# Editing an antibody Fv against ArsD

The target was the arsenite efflux transporter metallochaperone ArsD, from Pseudomonadota.

Target sequence: MKKLEIYDPAMCCSTGVCGPEVDPVLVQFAADLKWVAEQGVTVQRYNLGQEPQAFAANADVVKQMATGMDRLPVVLVDGEIVSAGIYLTRAQLAHKLGLA

Starting Fv, with each chain numbered sequentially: VH: QVQLVQSGAEMKKPGSSVKVSCKASGGTFSNYSTDWVRQAPGQGLEWMGGIMPLLGILKYAEKFQGRLTITADRATNTAYMELSSLRFEDTAIYYCARADLGLGRGLQLAYWGQGTLVTVSS VL: DIVMTQSPLSLPVTPGEPASISCRSNQSLLLSNGKSALNWYLQRPGQSPQVLIYFASKRYPGVPDRFSGSGSGTDFTLKISRVEAEDVGVYYCMQNLRYPYTFGPGTKVDIK

In silico complex, binder last:
């Protein structure tokens, strides 16, 4: 079973519906992650503003953050980084997960 | 080797505010944190909030939201907490603490100030 | 919020004998690396807290090896293999998995 992990920058929530404005990229990404989970993938998501310990516990994530905060989000498939600094599209997620 | 020195004890009236400083010396300042923990007389430890400026983290426990302000001044290596609208139950020792940000050390609160007694009485 | 509990709340001890303190969380503290976000502190009378254990089982540098931590997920134990007089104080477990960080109620260790 594939595992997808997302380490998000500090933000009020991961859905993109937080405060007075809606972030459509985050809304779409949350929907895409739901679709990924329906394909049998284990999805785990961490928010730096809520769970900094999860970030500190992953040395590869810490290395990305040391080069700059614009390296978040960091996305891992089966423990290996597959992207940093961007929110992948559904097609990109499917490709990285071997679902295409 | 990190030392945290806090400002002195405060006597306050209900409804007023208190500002407590926490100055760090020694150690590395590139990725520092400050957490605030209080202890009412005869009671346990209560986390109030924390700041990690370089990571964009500023967080308050919900019960203090709206009354507590945490700031940091990197030029002087000093963090502050200010608690407004003081009540009798805010009488406590207020500690600043700093997470150990060393790789593999898990962000535990490893360095503690000496504590600042704040007494709220009429 | 993650609720932490401890037992016993008061622990009279005899010097030279072992002691054991239990800590529980109402949610798993497990991290992706298999470690748990659980820390142990000792507060000696009149002093600031000091860290003893992090990641449930790792001794902080300078902490005597008579202190050991074990457990994972939701159930944790701090053991003192041979209690010494300077071990008197209140022991707290604390989770730092997610904000707000929360402490257990404390276990007061005293000499009989």
């Amino acid at each position: 079973m594939k595992k997808l992990e997302i380490y998000d920058p500090a933000m009020c929530c991961s859905t993109g519906v937080c405060g007075p404005e809606v972030d459509p990229v985050l809304v779409q990404f949350a929907a895409d992650l739901k679709w990924v989970a329906e394909q049998g993938v284990t999805v785990q998501r961490y928010n730096l503003g809520q769970e900094p310990q999860a970030f500190a516990a992953n040395a590869d994530v810490v290395k990305q953050m040391a080069t700059g905060m614009d390296r978040l989000p960091v996305v891992l498939v089966d423990g290996e980084i597959v992207s940093a600094g961007i929110y992948l599209t559904r097609a990109q997620l499917a490709h990285k997960l071997g679902l295409a | 080797q990190v030392q945290l020195v806090q400002s002195g004890a405060e006597m306050k009236k209900p409804g007023s505010s208190v500002k407590v400083s926490c100055k760090a010396s020694g150690g590395t300042f590139s990725n520092y944190s400050t957490d605030w923990v209080r202890q009412a007389p005869g009671q346990g430890l209560e986390w109030m909030g924390g700041i990690m400026p370089l990571l964009g983290i500023l967080k308050y426990a919900e019960k203090f939201q709206g009354r507590l302000t945490i700031t940091a001044d990197r030029a002087t290596n000093t963090a502050y907490m200010e608690l407004s609208s003081l009540r009798f139950e805010d009488t406590a020792i207020y500690y600043c603490a700093r997470a150990d940000l060393g790789l593999g050390r898990g962000l535990q609160l490893a360095y503690w100030g000496q504590g600042t007694l704040v007494t709220v009485s009429s | 919020d993650i609720v932490m509990t401890q037992s016993p709340l008061s622990l009279p001890v005899t010097p030279g004998e072992p002691a054991s303190i239990s800590c529980r969380s109402n949610q798993s503290l497990l991290l992706s690396n298999g470690k748990s976000a659980l820390n142990w502190y000792l507060q000696r009378p009149g002093q600031s807290p000091q860290v003893l254990i992090y990641f449930a089982s790792k001794r902080y540098p300078g902490v005597p090896d008579r202190f050991s931590g074990s457990g994972s997920g939701t159930d944790f134990t701090l053991k003192i293999s041979r209690v010494e007089a300077e071990d008197v104080g209140v022991y707290y477990c604390m989770q730092n998995l997610r904000y707000p960080y929360t402490f257990g109620p404390g276990t007061k260790v005293d000499i009989k």

All structures and binding outcomes here were computed rather than measured.

## Step 1: light N96D

Per the model, light N96D probably lowered affinity, and it was dropped. Asn96, in CDR-L3, had hydrogen-bonded to Gln53 on a target helix. Aspartate adds a charge and cannot donate a hydrogen bond, which may have spoiled that pairing, but the variant could not be placed reliably enough to tell.

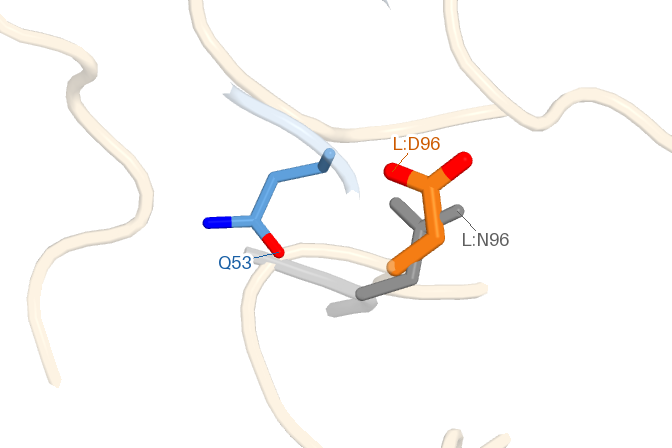
Light N96D near target Gln53, with the old side chain gray, the new one orange and the target's residues blue. Only one of the repeated predictions is pictured each time, with dashes for its possible hydrogen bonds; the discussion ignores those that don't recur across predictions.

## Step 2: heavy L55Y

The heavy L55Y variant was predicted to bind better, and it became the parent sequence. In CDR-H2, leucine had packed only against target Met69. Tyrosine also reached target Leu48, Met65 and Gly68, and hydrogen-bonded to the Met65 backbone. Its broad ring plausibly covered this hydrophobic patch more fully. Nearby, heavy Lys59 traded a hydrogen bond with target Gln50 for one with the Gly49 backbone.

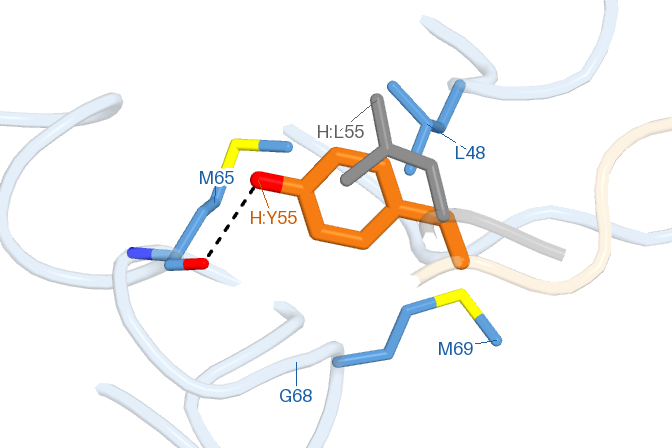
Heavy L55Y with target Leu48, Met65, Gly68 and Met69.

## Step 3: heavy L101Q + G106T

This variant was expected to bind far less tightly than the parent sequence and was discarded. In CDR-H3, Leu101 had rested against target Ala56 and Val62, while Gly106 grazed Gln53 and Ala56. Lost hydrophobic packing or a crowded loop could have been responsible, but no dependable pose emerged and the edits could not be separated.

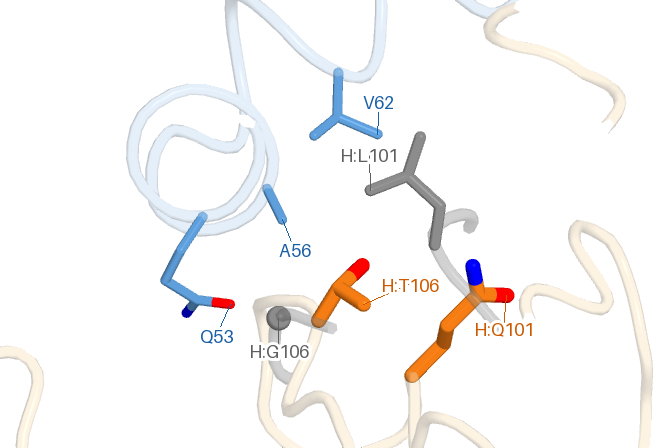
Heavy L101Q + G106T near target Gln53, Ala56 and Val62.

## Step 4: heavy L103P

The model suggested that heavy L103P reduced affinity, so it was not kept. Neither residue at this CDR-H3 position held a steady contact with the target. Heavy Tyr55 lost its hydrogen bond to target Met65, and several neighboring contacts reverted to the starting arrangement. Proline restricts the backbone, so any effect was presumably indirect.

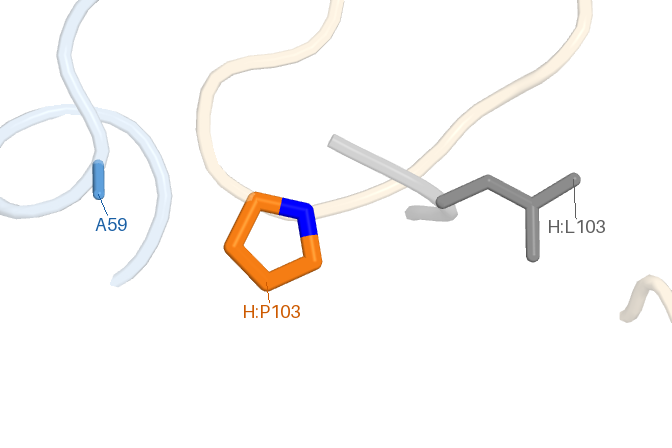
Heavy L103P near target Ala59, with the old binder laid onto the new pose.

## Step 5: heavy L54H

The heavy L54H variant was predicted to bind worse, leaving the parent sequence unchanged. Leu54, in CDR-H2, had packed against target Thr67 and Gly68, whereas histidine only brushed Met69. The adjacent heavy Tyr55 also lost its hydrogen bond. A flat, polar ring may have fitted this edge less well than leucine.

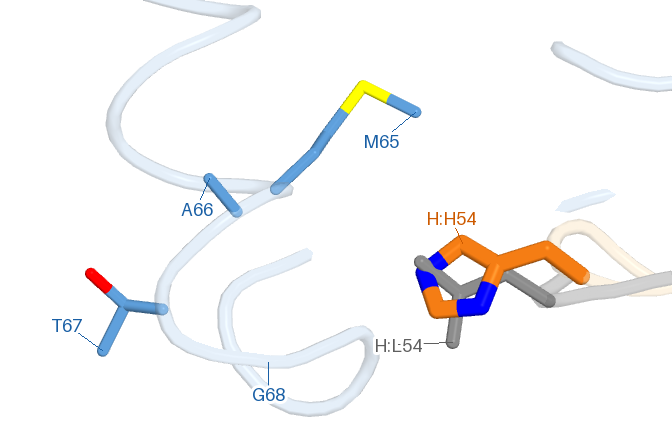
Heavy L54H with target Met65, Ala66, Thr67 and Gly68.

## Step 6: heavy L101K

Heavy L101K was expected to bind far less tightly than the parent sequence and was rejected. It replaced the leucine lying against target Ala56 and Val62 with a charged side chain, and yielded no trustworthy pose. Together with step 3, this suggested that the small nonpolar patch preferred a hydrophobic partner.

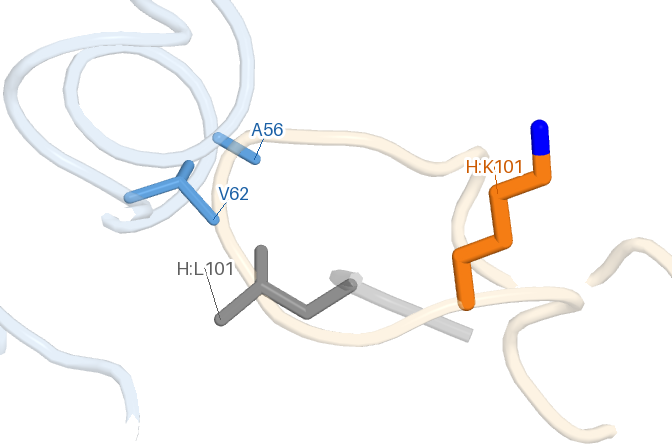
Heavy L101K near target Ala56 and Val62, with the variant laid onto the earlier design's pose.

## Step 7: heavy N31D

Per the model, heavy N31D probably boosted affinity, and it was carried forward. Asn31, in CDR-H1, had skimmed target Met65 and Ala66, while aspartate made no lasting contact. Elsewhere, the light Ser32 backbone gained hydrogen bonds to Lys3 and Tyr46 on the target's strands, although heavy Tyr55 and Lys59 each lost one. The local contacts did not explain the gain.

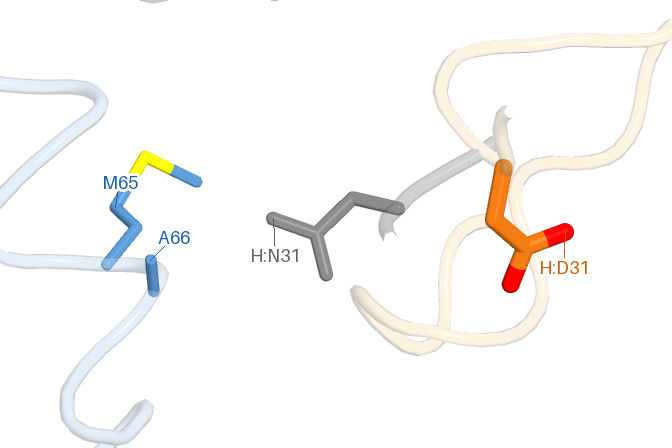
Heavy N31D near target Met65 and Ala66.

## Step 8: heavy G106D + light N96P

This variant was predicted to bind far worse and was set aside. Heavy Gly106 and light Asn96 had both lain beside target Gln53. The pose shifted, putting Asp106 against target Ala10 and Pro96 just within reach of Met69, and heavy Leu107 lost its hold on Pro52 and Gln53. Either edit could have disturbed the fit around this helix.

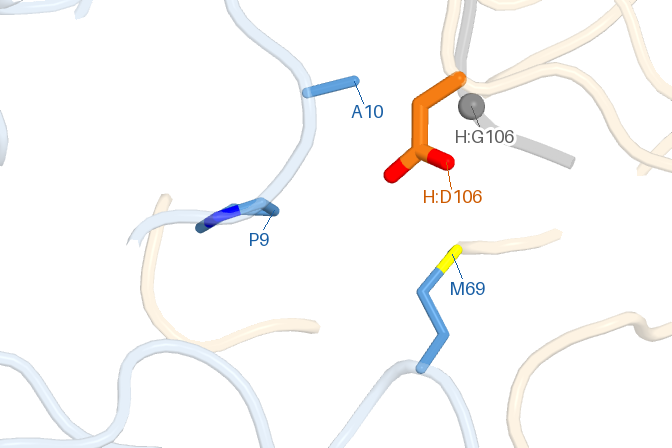
Heavy G106D with target Pro9, Ala10 and Met69, with the old binder laid onto the new pose.

## Step 9: heavy A99S + L103P

The pair was expected to bind more tightly than the parent sequence and replaced it. Neither CDR-H3 position touched the target consistently, before or after, but heavy Gly106 gained a backbone-to-backbone hydrogen bond with target Ala56, suggesting a better-seated loop. L103P alone had lowered predicted affinity in step 4, so its effect may have depended on Ser99 or Asp31, or A99S may have outweighed it.

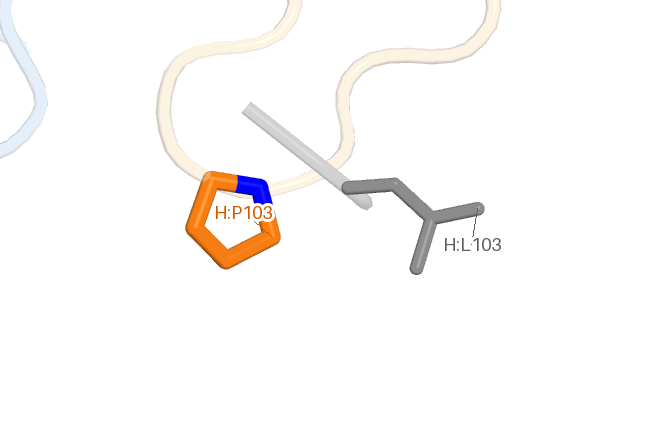
Heavy L103P, with the old binder laid onto the new pose and no target residue close enough to draw.

## Step 10: heavy Y55L + A110D

In the model, these edits probably lowered affinity sharply, and they were dropped. Tyr55 had packed against target Leu48 and Met65, but leucine kept only Met65. Heavy Ile57 lost contact with target Pro52, and the Gly106 bond to Ala56 disappeared. This agreed with step 2, though the new charge at position 110, away from the target in CDR-H3, may have shared the blame.

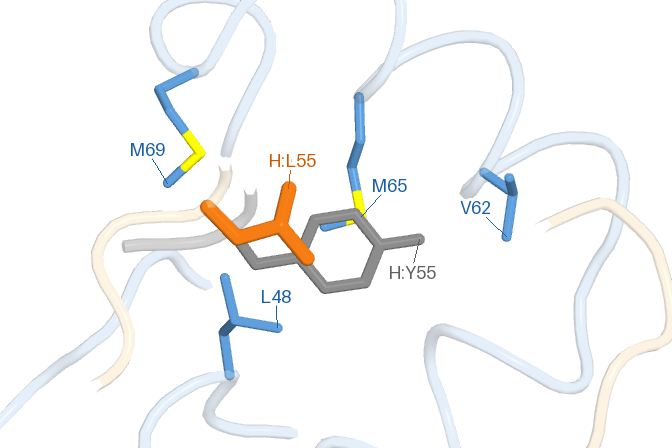
Heavy Y55L with target Leu48, Val62, Met65 and Met69.

## Step 11: heavy R105Q + G106H

Computed binding was far worse for this CDR-H3 variant, and it was not retained. Gln105 lost arginine's faint contact with target Ala56. His106 packed against Ala56 and hydrogen-bonded to it and to Gln53, yet heavy Leu107 lost its contacts with Pro52 and Gln53. The bulkier residue may have displaced its neighbor, although R105Q was never tested alone.

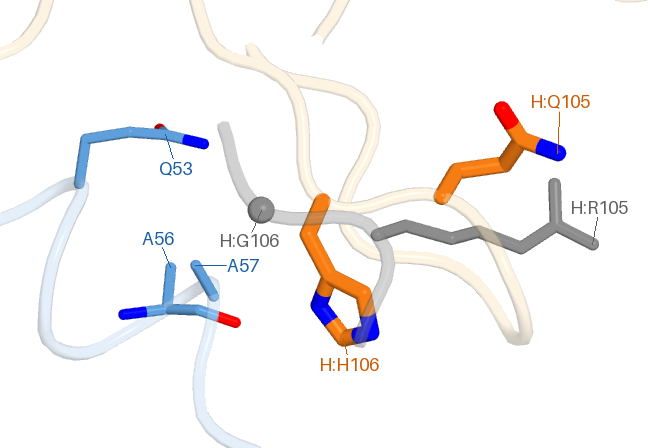
Heavy R105Q + G106H with target Gln53, Ala56 and Ala57.

## Step 12: heavy M52L + light S36N

This combination was predicted to bind more tightly than the parent sequence and was adopted. In CDR-H2, Leu52 touched target Pro52 more lightly than methionine had. Light position 36 made no steady contact either way, but its CDR-L1 neighbors Asn33 and Lys35 gained hydrogen bonds to the backbone of target Ala57. Those bonds might explain the gain, though neither edit could be credited individually.

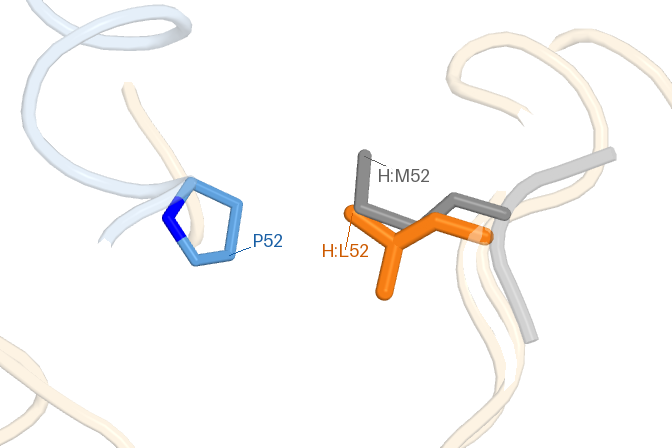
Heavy M52L beside target Pro52.

## Step 13: heavy I57S + light S32Y

Per the model, this pair probably weakened binding, and it was discarded. Heavy Ile57, in CDR-H2, had packed against target Leu48 and Pro52, while serine barely reached Leu48. Light Tyr32 spread across the target's strands and kept the backbone bond to Tyr46, but lost serine's hydrogen bonds to Lys3, Glu5 and Tyr7. Either loss could have mattered.

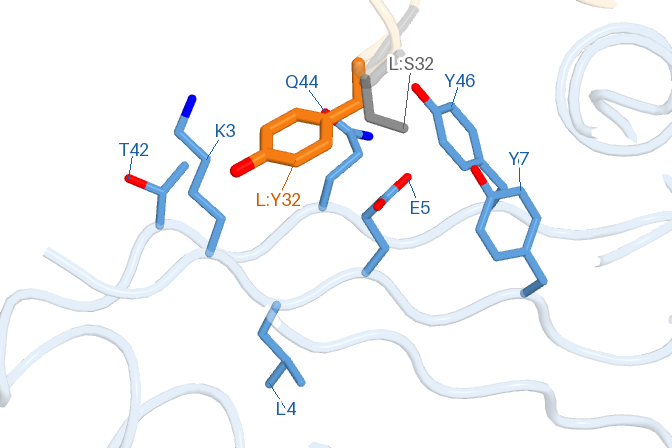
Light S32Y with target Lys3, Leu4, Glu5, Tyr7, Thr42, Gln44 and Tyr46.

## Step 14: heavy G106E

The heavy G106E variant was predicted to bind worse, so glycine stayed. The backbone hydrogen bond at position 106 moved from target Ala56 to Gln53. Heavy Leu107 lost its packing on Ala56, and light Lys35 its bond to Ala57. This isolated edit, consistent with the three paired ones here, suggested that glycine's small size or flexibility let the loop lie close against the helix.

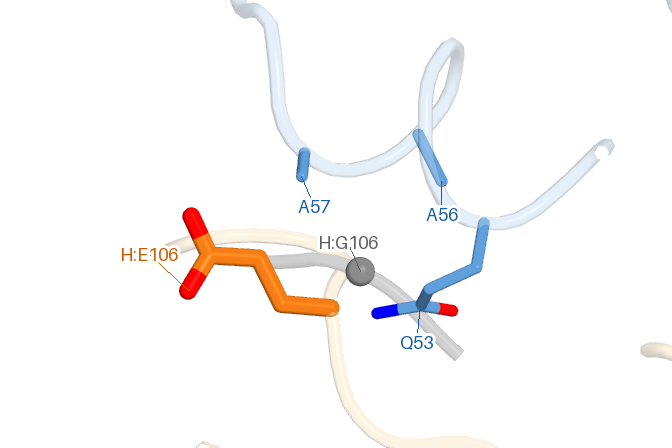
Heavy G106E with target Gln53, Ala56 and Ala57.

## Step 15: heavy I57P + light Y101P

The double proline variant was expected to bind far less tightly than the parent sequence and was rejected. Heavy position 57 left target Leu48 and Pro52 for Ala10, and light position 101, in CDR-L3, lost its glancing contact with Pro52. Despite a few new contacts elsewhere, light Ser32 and Lys35 each lost a hydrogen bond. Either proline may have distorted its loop.

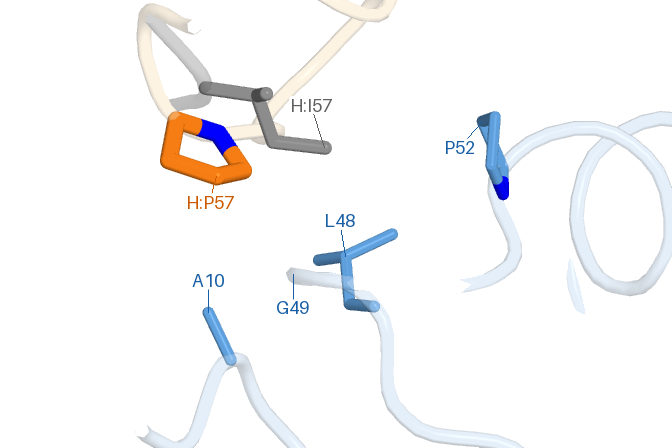
Heavy I57P with target Ala10, Leu48, Gly49 and Pro52.

## Step 16: heavy L107Y

According to the model, heavy L107Y probably left affinity about the same, and leucine was retained. Tyrosine preserved this CDR-H3 position's packing against target Pro52, Gln53 and Ala56, and its backbone bond to Gln53. Extra packing by heavy Leu52 and Tyr55 may have offset the loss of an Ile57 contact and the light Asn96 hydrogen bond.

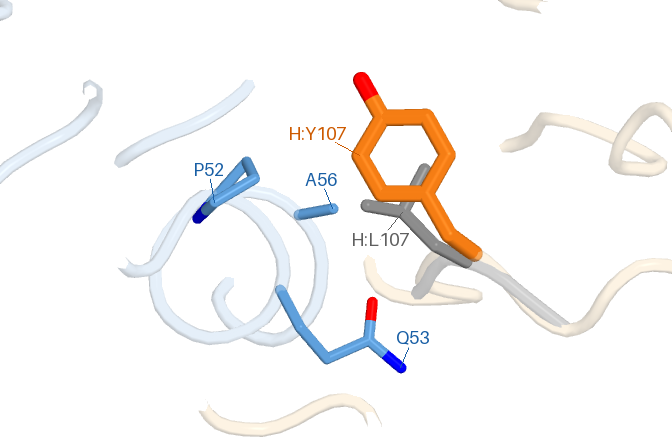
Heavy L107Y with target Pro52, Gln53 and Ala56.

## Step 17: heavy K59E

Computed binding was worse for the heavy K59E variant, and it was not kept. Both side chains at this CDR-H2 position only skimmed target Gly49 and Gln50, so the contacts offered no explanation. Repulsion from target Glu51, next along that loop, was one possibility.

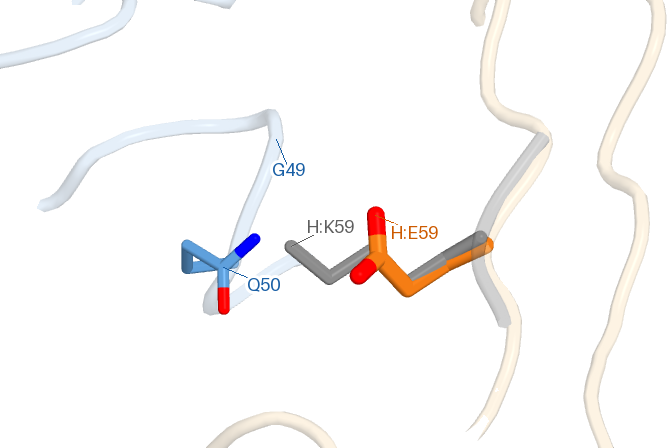
Heavy K59E near target Gly49 and Gln50.

## The final design

The best design came from step 12 and carried heavy N31D + M52L + L55Y + A99S + L103P and light S36N. It was predicted to bind far better than the start, with a confidently modelled interface.

Final sequence: VH: QVQLVQSGAEMKKPGSSVKVSCKASGGTFSDYSTDWVRQAPGQGLEWMGGILPLYGILKYAEKFQGRLTITADRATNTAYMELSSLRFEDTAIYYCARSDLGPGRGLQLAYWGQGTLVTVSS VL: DIVMTQSPLSLPVTPGEPASISCRSNQSLLLSNGKNALNWYLQRPGQSPQVLIYFASKRYPGVPDRFSGSGSGTDFTLKISRVEAEDVGVYYCMQNLRYPYTFGPGTKVDIK

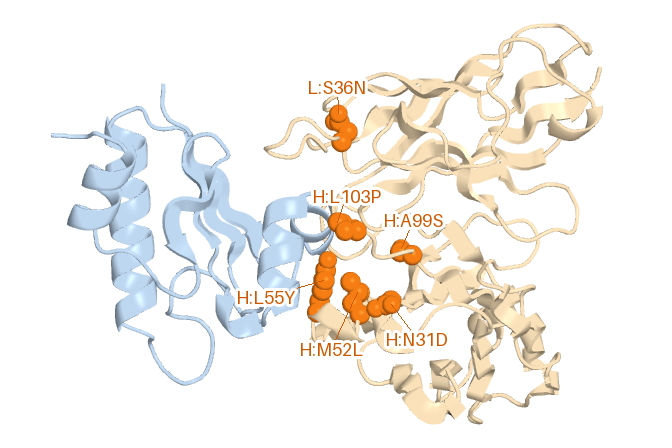
The final complex, with the target pale blue, the binder pale orange and the side chains that differ from the start as orange spheres.

## What the predictions favored against ArsD

The predictions favored hydrophobic cover over target Leu48, Pro52, Ala56, Val62 and Met65, supplied by an aromatic at heavy 55, isoleucine at heavy 57, and leucine at heavy 101. Leucine also suited heavy 54, while heavy 107 accepted leucine or tyrosine. Glycine at heavy 106 allowed a backbone bond to target Ala56.

The light chain provided most of the polar contacts. A neutral amide at 96 paired with target Gln53, a small serine at 32 bonded to the strands, and Asn33 and Lys35 held the Ala57 backbone. Light Arg98 formed a salt bridge with target Glu51, and light Tyr99 lay along Gly49 to Pro52, though neither was varied.

The models disfavored every side chain tried at heavy 106, polar replacements at heavy 54 and 101, and acids at heavy 59 and light 96. Paired edits also argued, less directly, against giving up heavy Ile57 or light Ser32.